How can a small protein grip a helical surface where aromatic and aliphatic side chains lie among charged ones? It must cover the greasy groups without leaving charges stranded from water. That was the problem posed by our target, a PA2169 family four-helix-bundle protein from Chitinophaga.

Target sequence: MLQEDKLVILLNDLVKINNDRIEGYKKAKTATDNADVKALFQHMMNDSVKYVTELNHLLLELGADTGNQDTTFSGKIYRTWMAIKTTLTGTDRYTLFSACEYGEDAVQRAYGDALSSDVPMSYHIREVLGNQREQLKEAHDTIKSYRDVVNQ

The starting design, a 70-residue minibinder, faced it with two helices.

Starting sequence: LRELLELYREQQRELDEIYVRTMREIREHYGDRDRERYRKEARGNVEAYRFFSRLVTEEYVRRVRRALAQ

Predicted starting complex, target first:
Amino acid sequence: MLQEDKLVILLNDLVKINNDRIEGYKKAKTATDNADVKALFQHMMNDSVKYVTELNHLLLELGADTGNQDTTFSGKIYRTWMAIKTTLTGTDRYTLFSACEYGEDAVQRAYGDALSSDVPMSYHIREVLGNQREQLKEAHDTIKSYRDVVNQ
Amino acid sequence: LRELLELYREQQRELDEIYVRTMREIREHYGDRDRERYRKEARGNVEAYRFFSRLVTEEYVRRVRRALAQ
């Protein structure tokens, strides 16, 4: 009973993290004029939209008519890491990708915490979250690679 | 250089405002309700603020160096 409520909270937290990621990359796209970088950032947004869809499907399967879990959780910290406007950083890609990499680190920690928690979850749910985490790891490594190359 | 300094100050002010607003929201949401969650979120806010403040400062220093080299 309380365990099922904890699982719903955990899944909703991951939904919020992905929504923050979407907004972060939306702002990051305005920080660059490079079409290839814009396309990369759009791809990151599209992935999180897919993850949100998958997470909401899991919530529906749990019979969770949670609607919006009322949290003013500081997930805003992830949205605001892109609050550094492009005025100083618009021409320095290292700074832009460093901010993105910080956000990707936070997402990795959120998924790691979820998967390592003692909240019981079915194999299906664990597999969905695990697949999302692996895809996000690839995204993290891609952003880090862009940062490291631009620093040269 | 004057324009660069003004841009830097604007960025720092924005970071300060985000930090203060976020800390207030964390306190209002978790304050007495969930002390452990409050401490975790507050620490995260401090760490993010320090990271982005350093990032903005380093960019400013790079731009000043570039301007003086010309």
């Amino acid at each position: 009973m309380l365990q099922e409520d904890k699982l719903v909270i955990l899944l909703n937290d991951l939904v919020k993290i992905n929504n923050d990621r979407i907004e972060g990359y939306k702002k990051a796209k305005t920080a660059t004029d490079n079409a290839d970088v814009k396309a990369l950032f759009q791809h990151m947004m599209n992935d999180s939209v897919k993850y949100v869809t998958e997470l909401n499907h899991l919530l529906l399967e749990l019979g969770a008519d949670t609607g919006n879990q009322d949290t003013t959780f500081s997930g805003k910290i992830y949205r605001t890491w892109m609050a550094i406007k492009t005025t100083l950083t618009g021409t320095d890609r290292y700074t832009l990708f460093s901010a993105c990499e910080y956000g990707e680190d936070a997402v990795q920690r959120a998924y790691g915490d979820a998967l390592s928690s003692d909240v019981p979850m079915s194999y299906h749910i664990r597999e969905v979250l695990g697949n999302q985490r692996e895809q996000l790891k690839e995204a993290h490594d891609t952003i880090k690679s862009y940062r490291d190359v631009v620093n040269q | 250089l004057r324009e660069l300094l003004e841009l830097y100050r604007e960025q720092q002010r924005e970071l300060d405002e985000i930090y203060v607003r976020t800390m207030r929201e964390i306190r209002e949401h978790y304050g007495d309700r969930d002390r452990e969650r409050y401490r975790k979120e507050a620490r995260g806010n401090v760490e993010a603020y320090r990271f982005f403040s350093r990032l903005v400062t380093e960019e400013y220093v790079r731009r000043v160096r570039r301007a003086l080299a010309q």

All structures and binding effects here were computed, so take each as a prediction rather than a measurement. Each design was compared with the best so far, the template.

## Q11M, E41K and F52K

Q11M, E41K and F52K were evaluated together, and the predicted effect on binding was unfavorable. Binder Gln11 had hydrogen-bonded to target Thr87, and binder Glu41 to target Ser74. Binder Phe52 had rested against target Trp81, Ile84, Ala99 and Tyr102. The variant found no reliable placement. Burying lysine there was plausibly costly, but no substitution could be blamed alone.

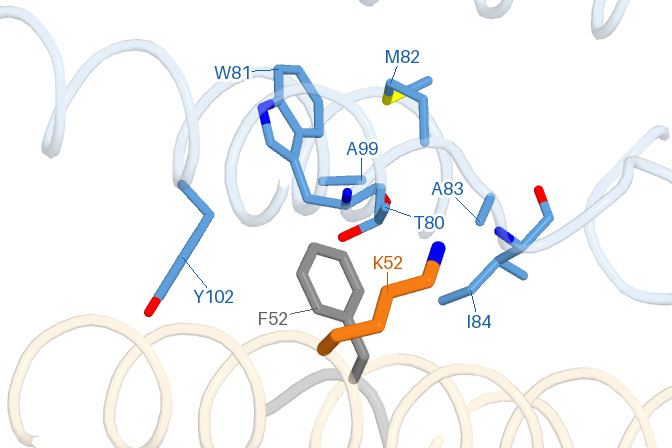
F52K overlaid on the earlier pose near target Trp81, Ile84, Ala99 and Tyr102, with the old side chain gray, the new orange and target residues blue. Only one of the repeated predictions is pictured each time, with dashes for its possible hydrogen bonds; a bond that most other predictions lack is treated as absent in the text.

## T22V

The prediction for T22V listed its effect on binding as unfavorable. Thr22, in the binder's first helix, had only grazed target Ile77, yet with valine the placement became uncertain. The shapes are similar, so the hydroxyl may have mattered, though no contact showed how.

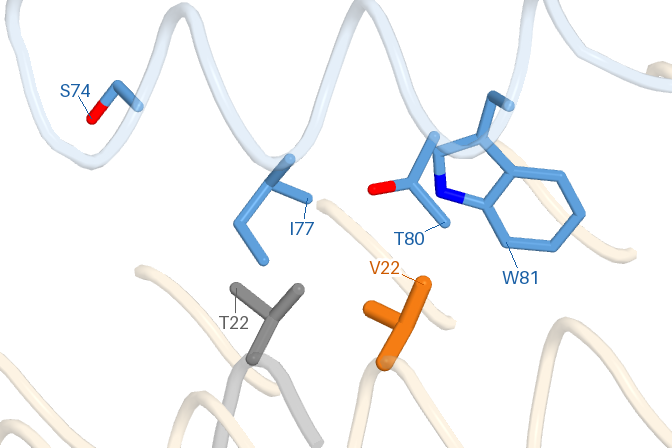
T22V beside target Ser74, Ile77, Thr80 and Trp81.

## S53A

The S53A variant was predicted to bind more strongly, and it became the template. Neither residue at this second-helix position kept contact with the target. Alanine favors helices more than serine does, so the benefit may have come from steadying the binder.

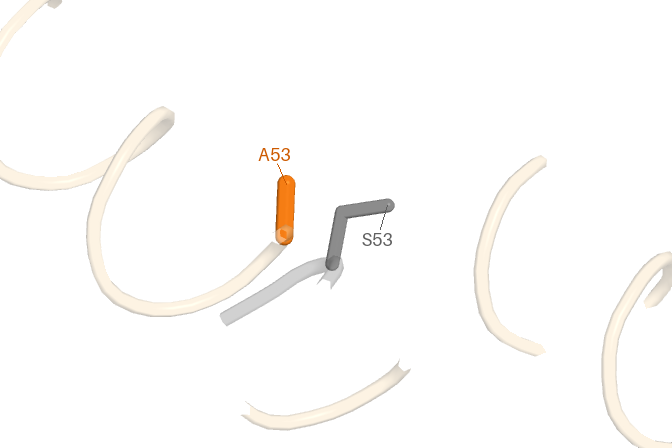
S53A, with no target residue close enough to draw.

## F51L

F51L was assessed next, and the computed verdict was strongly unfavorable. Binder Phe51 had leaned on target Tyr102, and with leucine no convincing complex emerged. Leucine is hydrophobic too, which suggested that the ring's broad, flat face mattered.

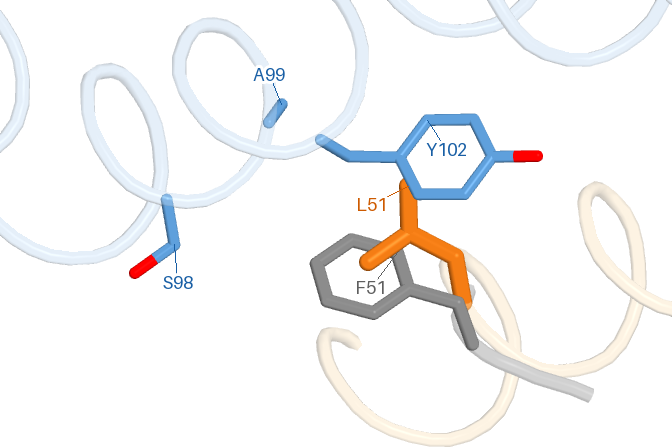
F51L overlaid on the earlier pose near target Ser98, Ala99 and Tyr102.

## N45I

For N45I, the modeled effect on binding was favorable. Asn45, in the binder's second helix, had brushed target Ser74 and Ile77. Isoleucine settled against both and reached target Phe73, apparently suiting this largely nonpolar patch better than an amide. The backbone of binder Ala48 also gained a hydrogen bond to target Tyr102. This design became the template.

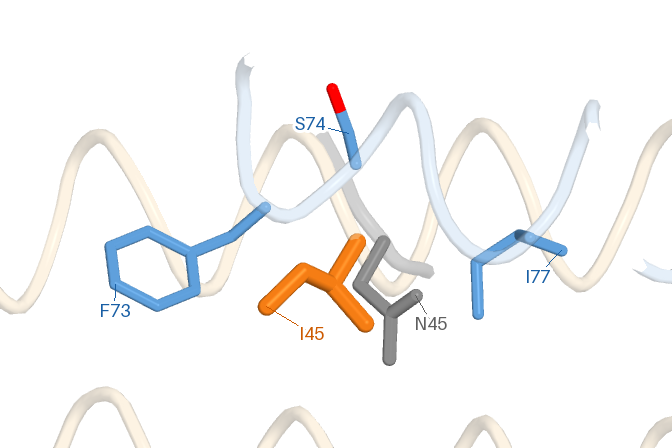
N45I among target Phe73, Ser74 and Ile77.

## I18L

The I18L variant was expected to bind less strongly. Binder Ile18 had spanned target Lys76, Ile77 and Thr80, and leucine let go of Lys76. Moving the branch away from the backbone may have spoiled the fit.

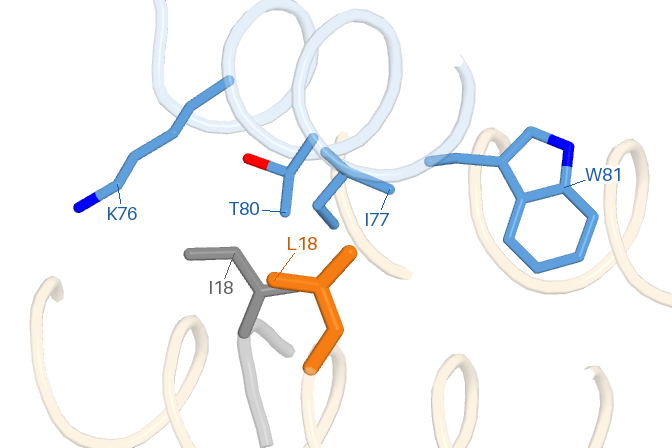
I18L near target Lys76, Ile77, Thr80 and Trp81.

## Q11M

Q11M was evaluated alone, and the predicted effect was unfavorable. Binder Gln11 now lay against target Ile84 and Thr89 and hydrogen-bonded to Lys85. Methionine touched target Ile84, Lys85 and Leu88 but lost that bond, and its packing apparently did not compensate.

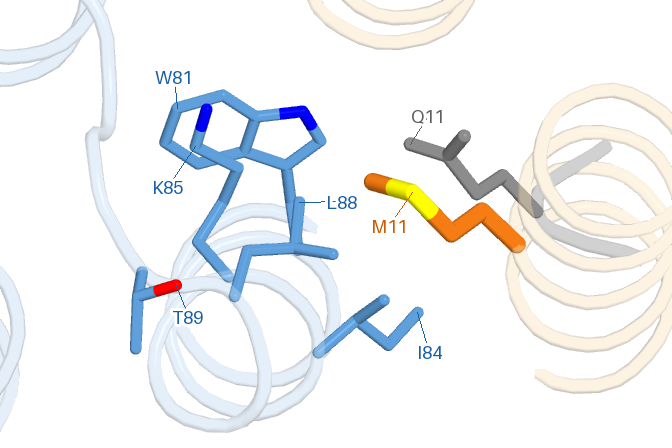
Q11M near target Ile84, Lys85, Leu88 and Thr89.

## Y49I

The prediction for Y49I was a large loss in binding. Binder Tyr49 had scarcely reached target Ile77, and isoleucine sat more firmly against it. However, binder Gln11 lost its bond to target Lys85, and binder Ile18 left target Lys76. Perhaps the tyrosine had helped position the helices.

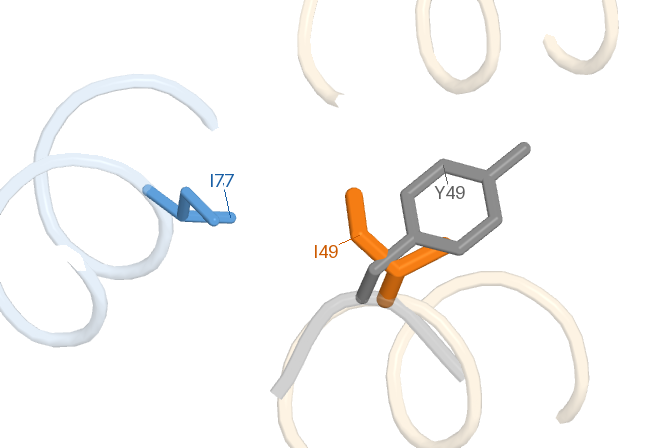
Y49I beside target Ile77.

## Y19H

The Y19H variant was predicted to bind less strongly. Both rings at this first-helix position only skimmed target Ile77. Binder Ile18 lost target Lys76, and binder Ile45 lost target Ser74, hinting at an indirect cost from the smaller, more polar ring.

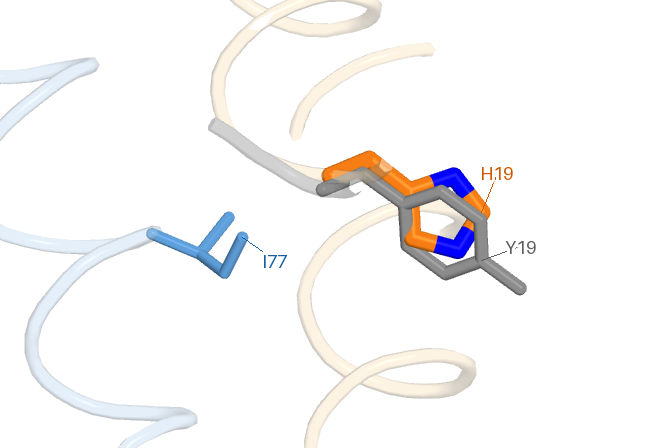
Y19H beside target Ile77.

## E14R

E14R was evaluated for its effect on binding, and the computed call was favorable. Glutamate and arginine at this first-helix position both lay against target Ile84, while binder Leu7 gained contact with target Leu88. Arginine's longer chain may have covered this nonpolar edge better, but no new salt bridge explained the gain. The substitution joined the template.

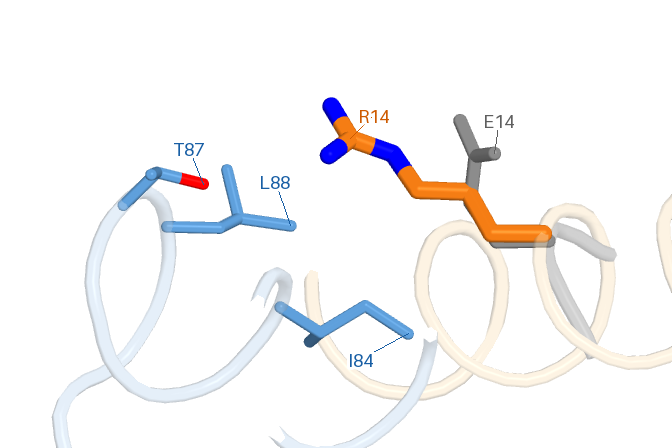
E14R near target Ile84, Thr87 and Leu88.

## F52V

For F52V, the modeled effect was strongly unfavorable. Binder Phe52 had nestled among target Ile77, Tyr78, Trp81, Ala99 and Tyr102. Valine kept Tyr78 and Trp81 and picked up the target's Met82, but lost the rest. It was probably too small to fill this aromatic hollow.

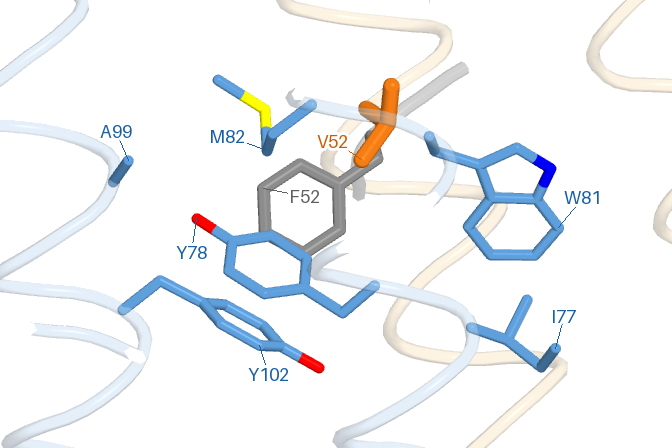
F52V among target Ile77, Tyr78, Trp81, Met82, Ala99 and Tyr102.

## E25R, G44A and F51I

The variant combining E25R, G44A and F51I was expected to bind far less strongly. Binder Glu25 had formed a salt bridge with target Lys76, binder Gly44 had grazed target Ser74, and binder Phe51 had met target Tyr102. No dependable complex remained. Charge reversal and ring loss were both plausible causes, but could not be separated.

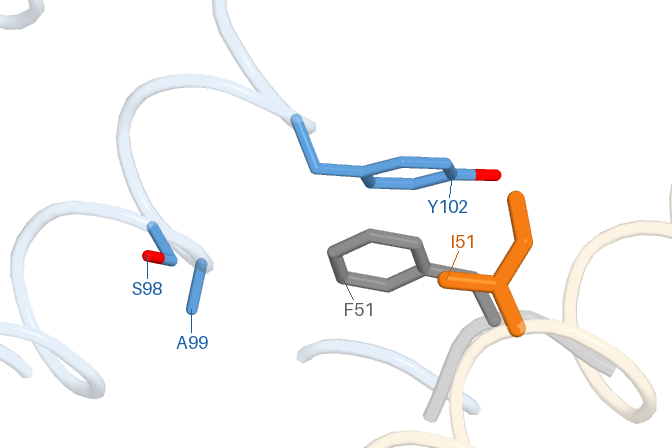
F51I overlaid on the earlier pose near target Ser98, Ala99 and Tyr102.

## E59Y

When E59Y was assessed, the predicted effect was strongly unfavorable. Glu59, in the binder's second helix, had paired with target Lys85 despite sitting near the like-charged target Asp92. Tyrosine rested on target Thr91 and Asp92 instead. The salt bridge was apparently worth more than relief from that repulsion.

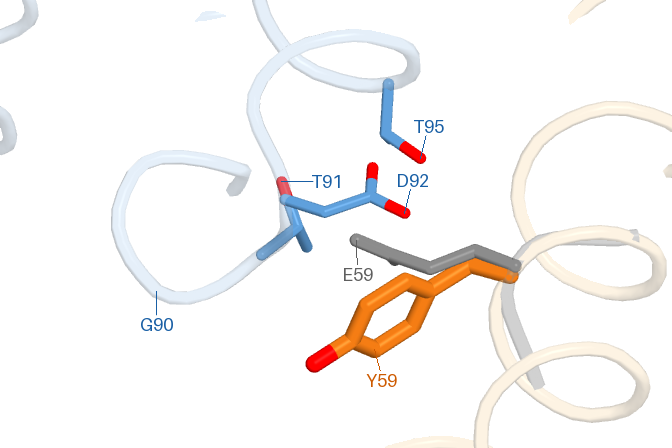
E59Y near target Gly90, Thr91, Asp92 and Thr95, with the old binder overlaid on the new pose.

## T22L, E41I and L55Q

The prediction for T22L, E41I and L55Q together was a large loss in binding. Binder Thr22 had rested on target Phe73, which binder Glu41 just brushed, and binder Leu55 had covered target Trp81 and Thr95. The placement became unreliable. Glutamine may have suited the tryptophan poorly, but its share of the loss was unknown.

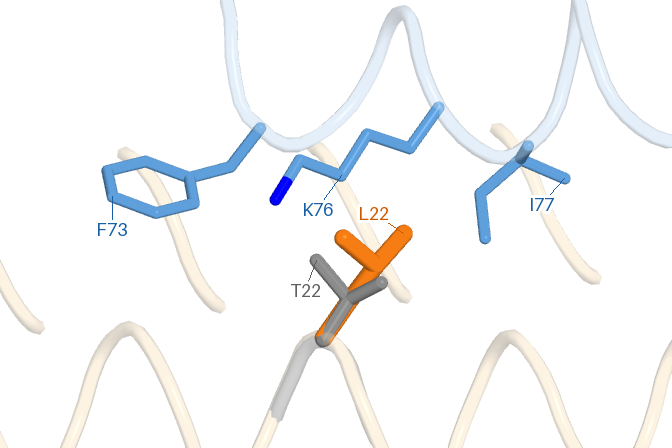
T22L overlaid on the earlier pose near target Phe73, Lys76 and Ile77.

## L15P

The L15P variant was predicted to bind far less strongly. Proline kept leucine's contacts with target Trp81 and Ile84, but binder Leu7, Gln11 and Ile18 each lost a partner. Lacking a backbone amide hydrogen, proline probably distorted the first helix.

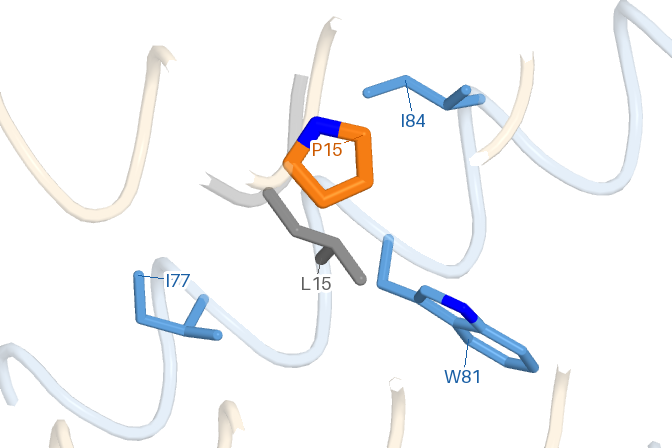
L15P near target Ile77, Trp81 and Ile84.

## R37L

R37L was evaluated, and the computed verdict was strongly unfavorable. Binder Arg37 had formed a salt bridge with target Asp13, although the target's positive Lys16 was nearby. Leucine held no lasting contact, suggesting that this polar spot needed the charge pair.

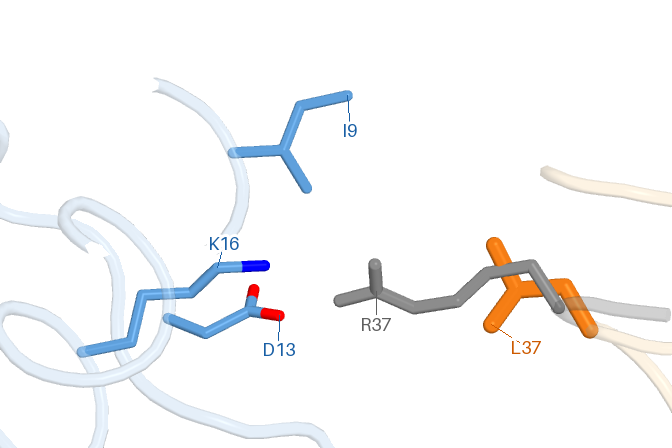
R37L near target Ile9, Asp13 and Lys16.

## Y49L

For Y49L, the modeled effect was strongly unfavorable. Leucine, like tyrosine, only skimmed target Ile77. As with isoleucine, the binder lost its hydrogen bond to target Lys85 and its packing against Lys76, again suggesting an indirect role for the tyrosine.

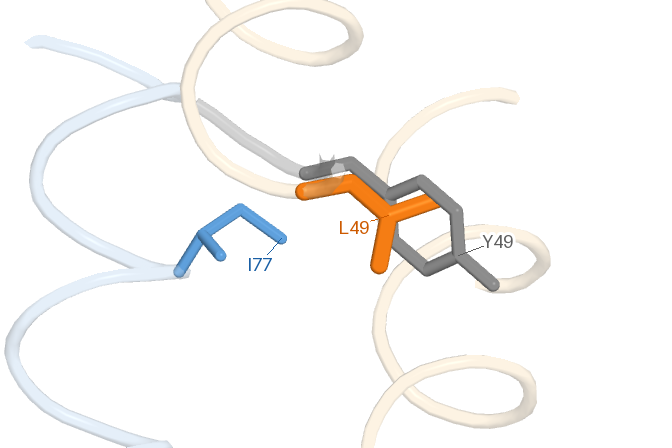
Y49L beside target Ile77.

## I18V, G44S and R63N

The variant carrying I18V, G44S and R63N was expected to bind more strongly, and it became the template. Binder Val18, branched near the backbone like isoleucine, retained target Lys76, Ile77 and Thr80. Binder Ser44 grazed target Tyr102 as well as Ser74, and binder position 63 stayed clear of the target. Binder Tyr30 gained contact with target Phe73. No single substitution could claim the credit.

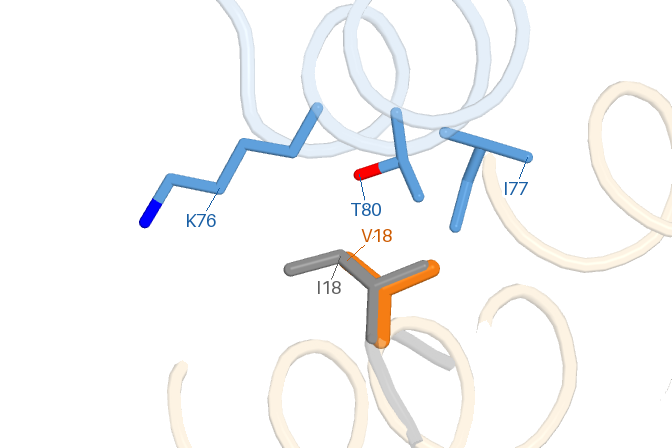
I18V near target Lys76, Ile77 and Thr80.

## E41I

E41I was evaluated alone, and the predicted effect was strongly unfavorable. Isoleucine pressed on target Phe73, which glutamate had only brushed, but binder Glu25 lost contact with that ring. This exchange did not readily explain so large a loss.

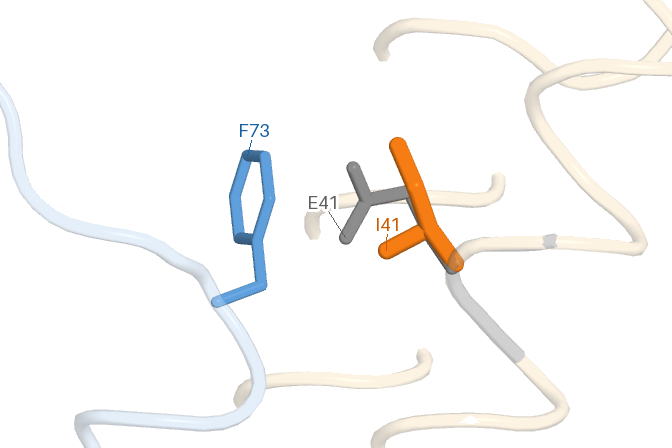
E41I beside target Phe73.

## What the predictions favored

The best design carried E14R, I18V, G44S, N45I, S53A and R63N. It had a confidently modeled interface and was predicted to bind far better than the starting design.

Final sequence: LRELLELYREQQRRLDEVYVRTMREIREHYGDRDRERYRKEARSIVEAYRFFARLVTEEYVRNVRRALAQ

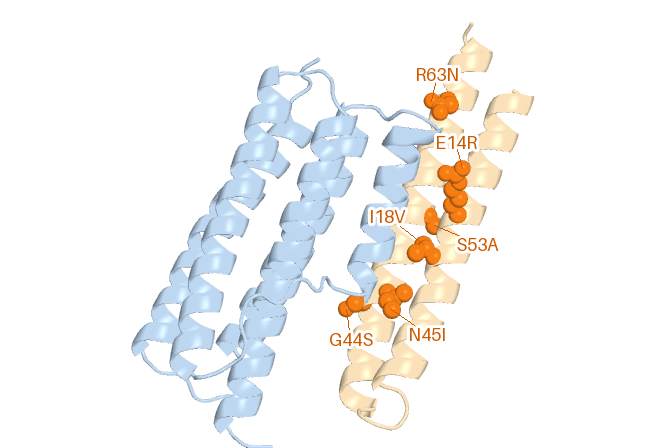
The final complex, with the target pale blue, the binder pale orange and side chains that differ from the start as orange spheres.

At the center, the predictions favored well-fitted hydrophobic side chains: phenylalanine at binder positions 51 and 52 against target Tyr102 and its neighbors, isoleucine at 45 against target Phe73 and Ile77, and isoleucine or valine at 18. Binder Leu15 and Leu55 flanked target Trp81.

Around that center, they favored polar partners: binder Gln11 and Glu59 for target Lys85, and binder Arg37 for target Asp13. Binder Glu25 and Arg62 also paired with target Lys76 and Asp92, though neither was tested alone. Arginine at binder position 14 and helix-friendly alanine at 53 were preferred too.

They argued against shrinking the central rings, putting proline in a helix, or trading salt bridges for hydrophobic groups. They also favored keeping binder Tyr19, Thr22, Glu41 and Tyr49, where modest contact with the target did not make a residue safe to replace.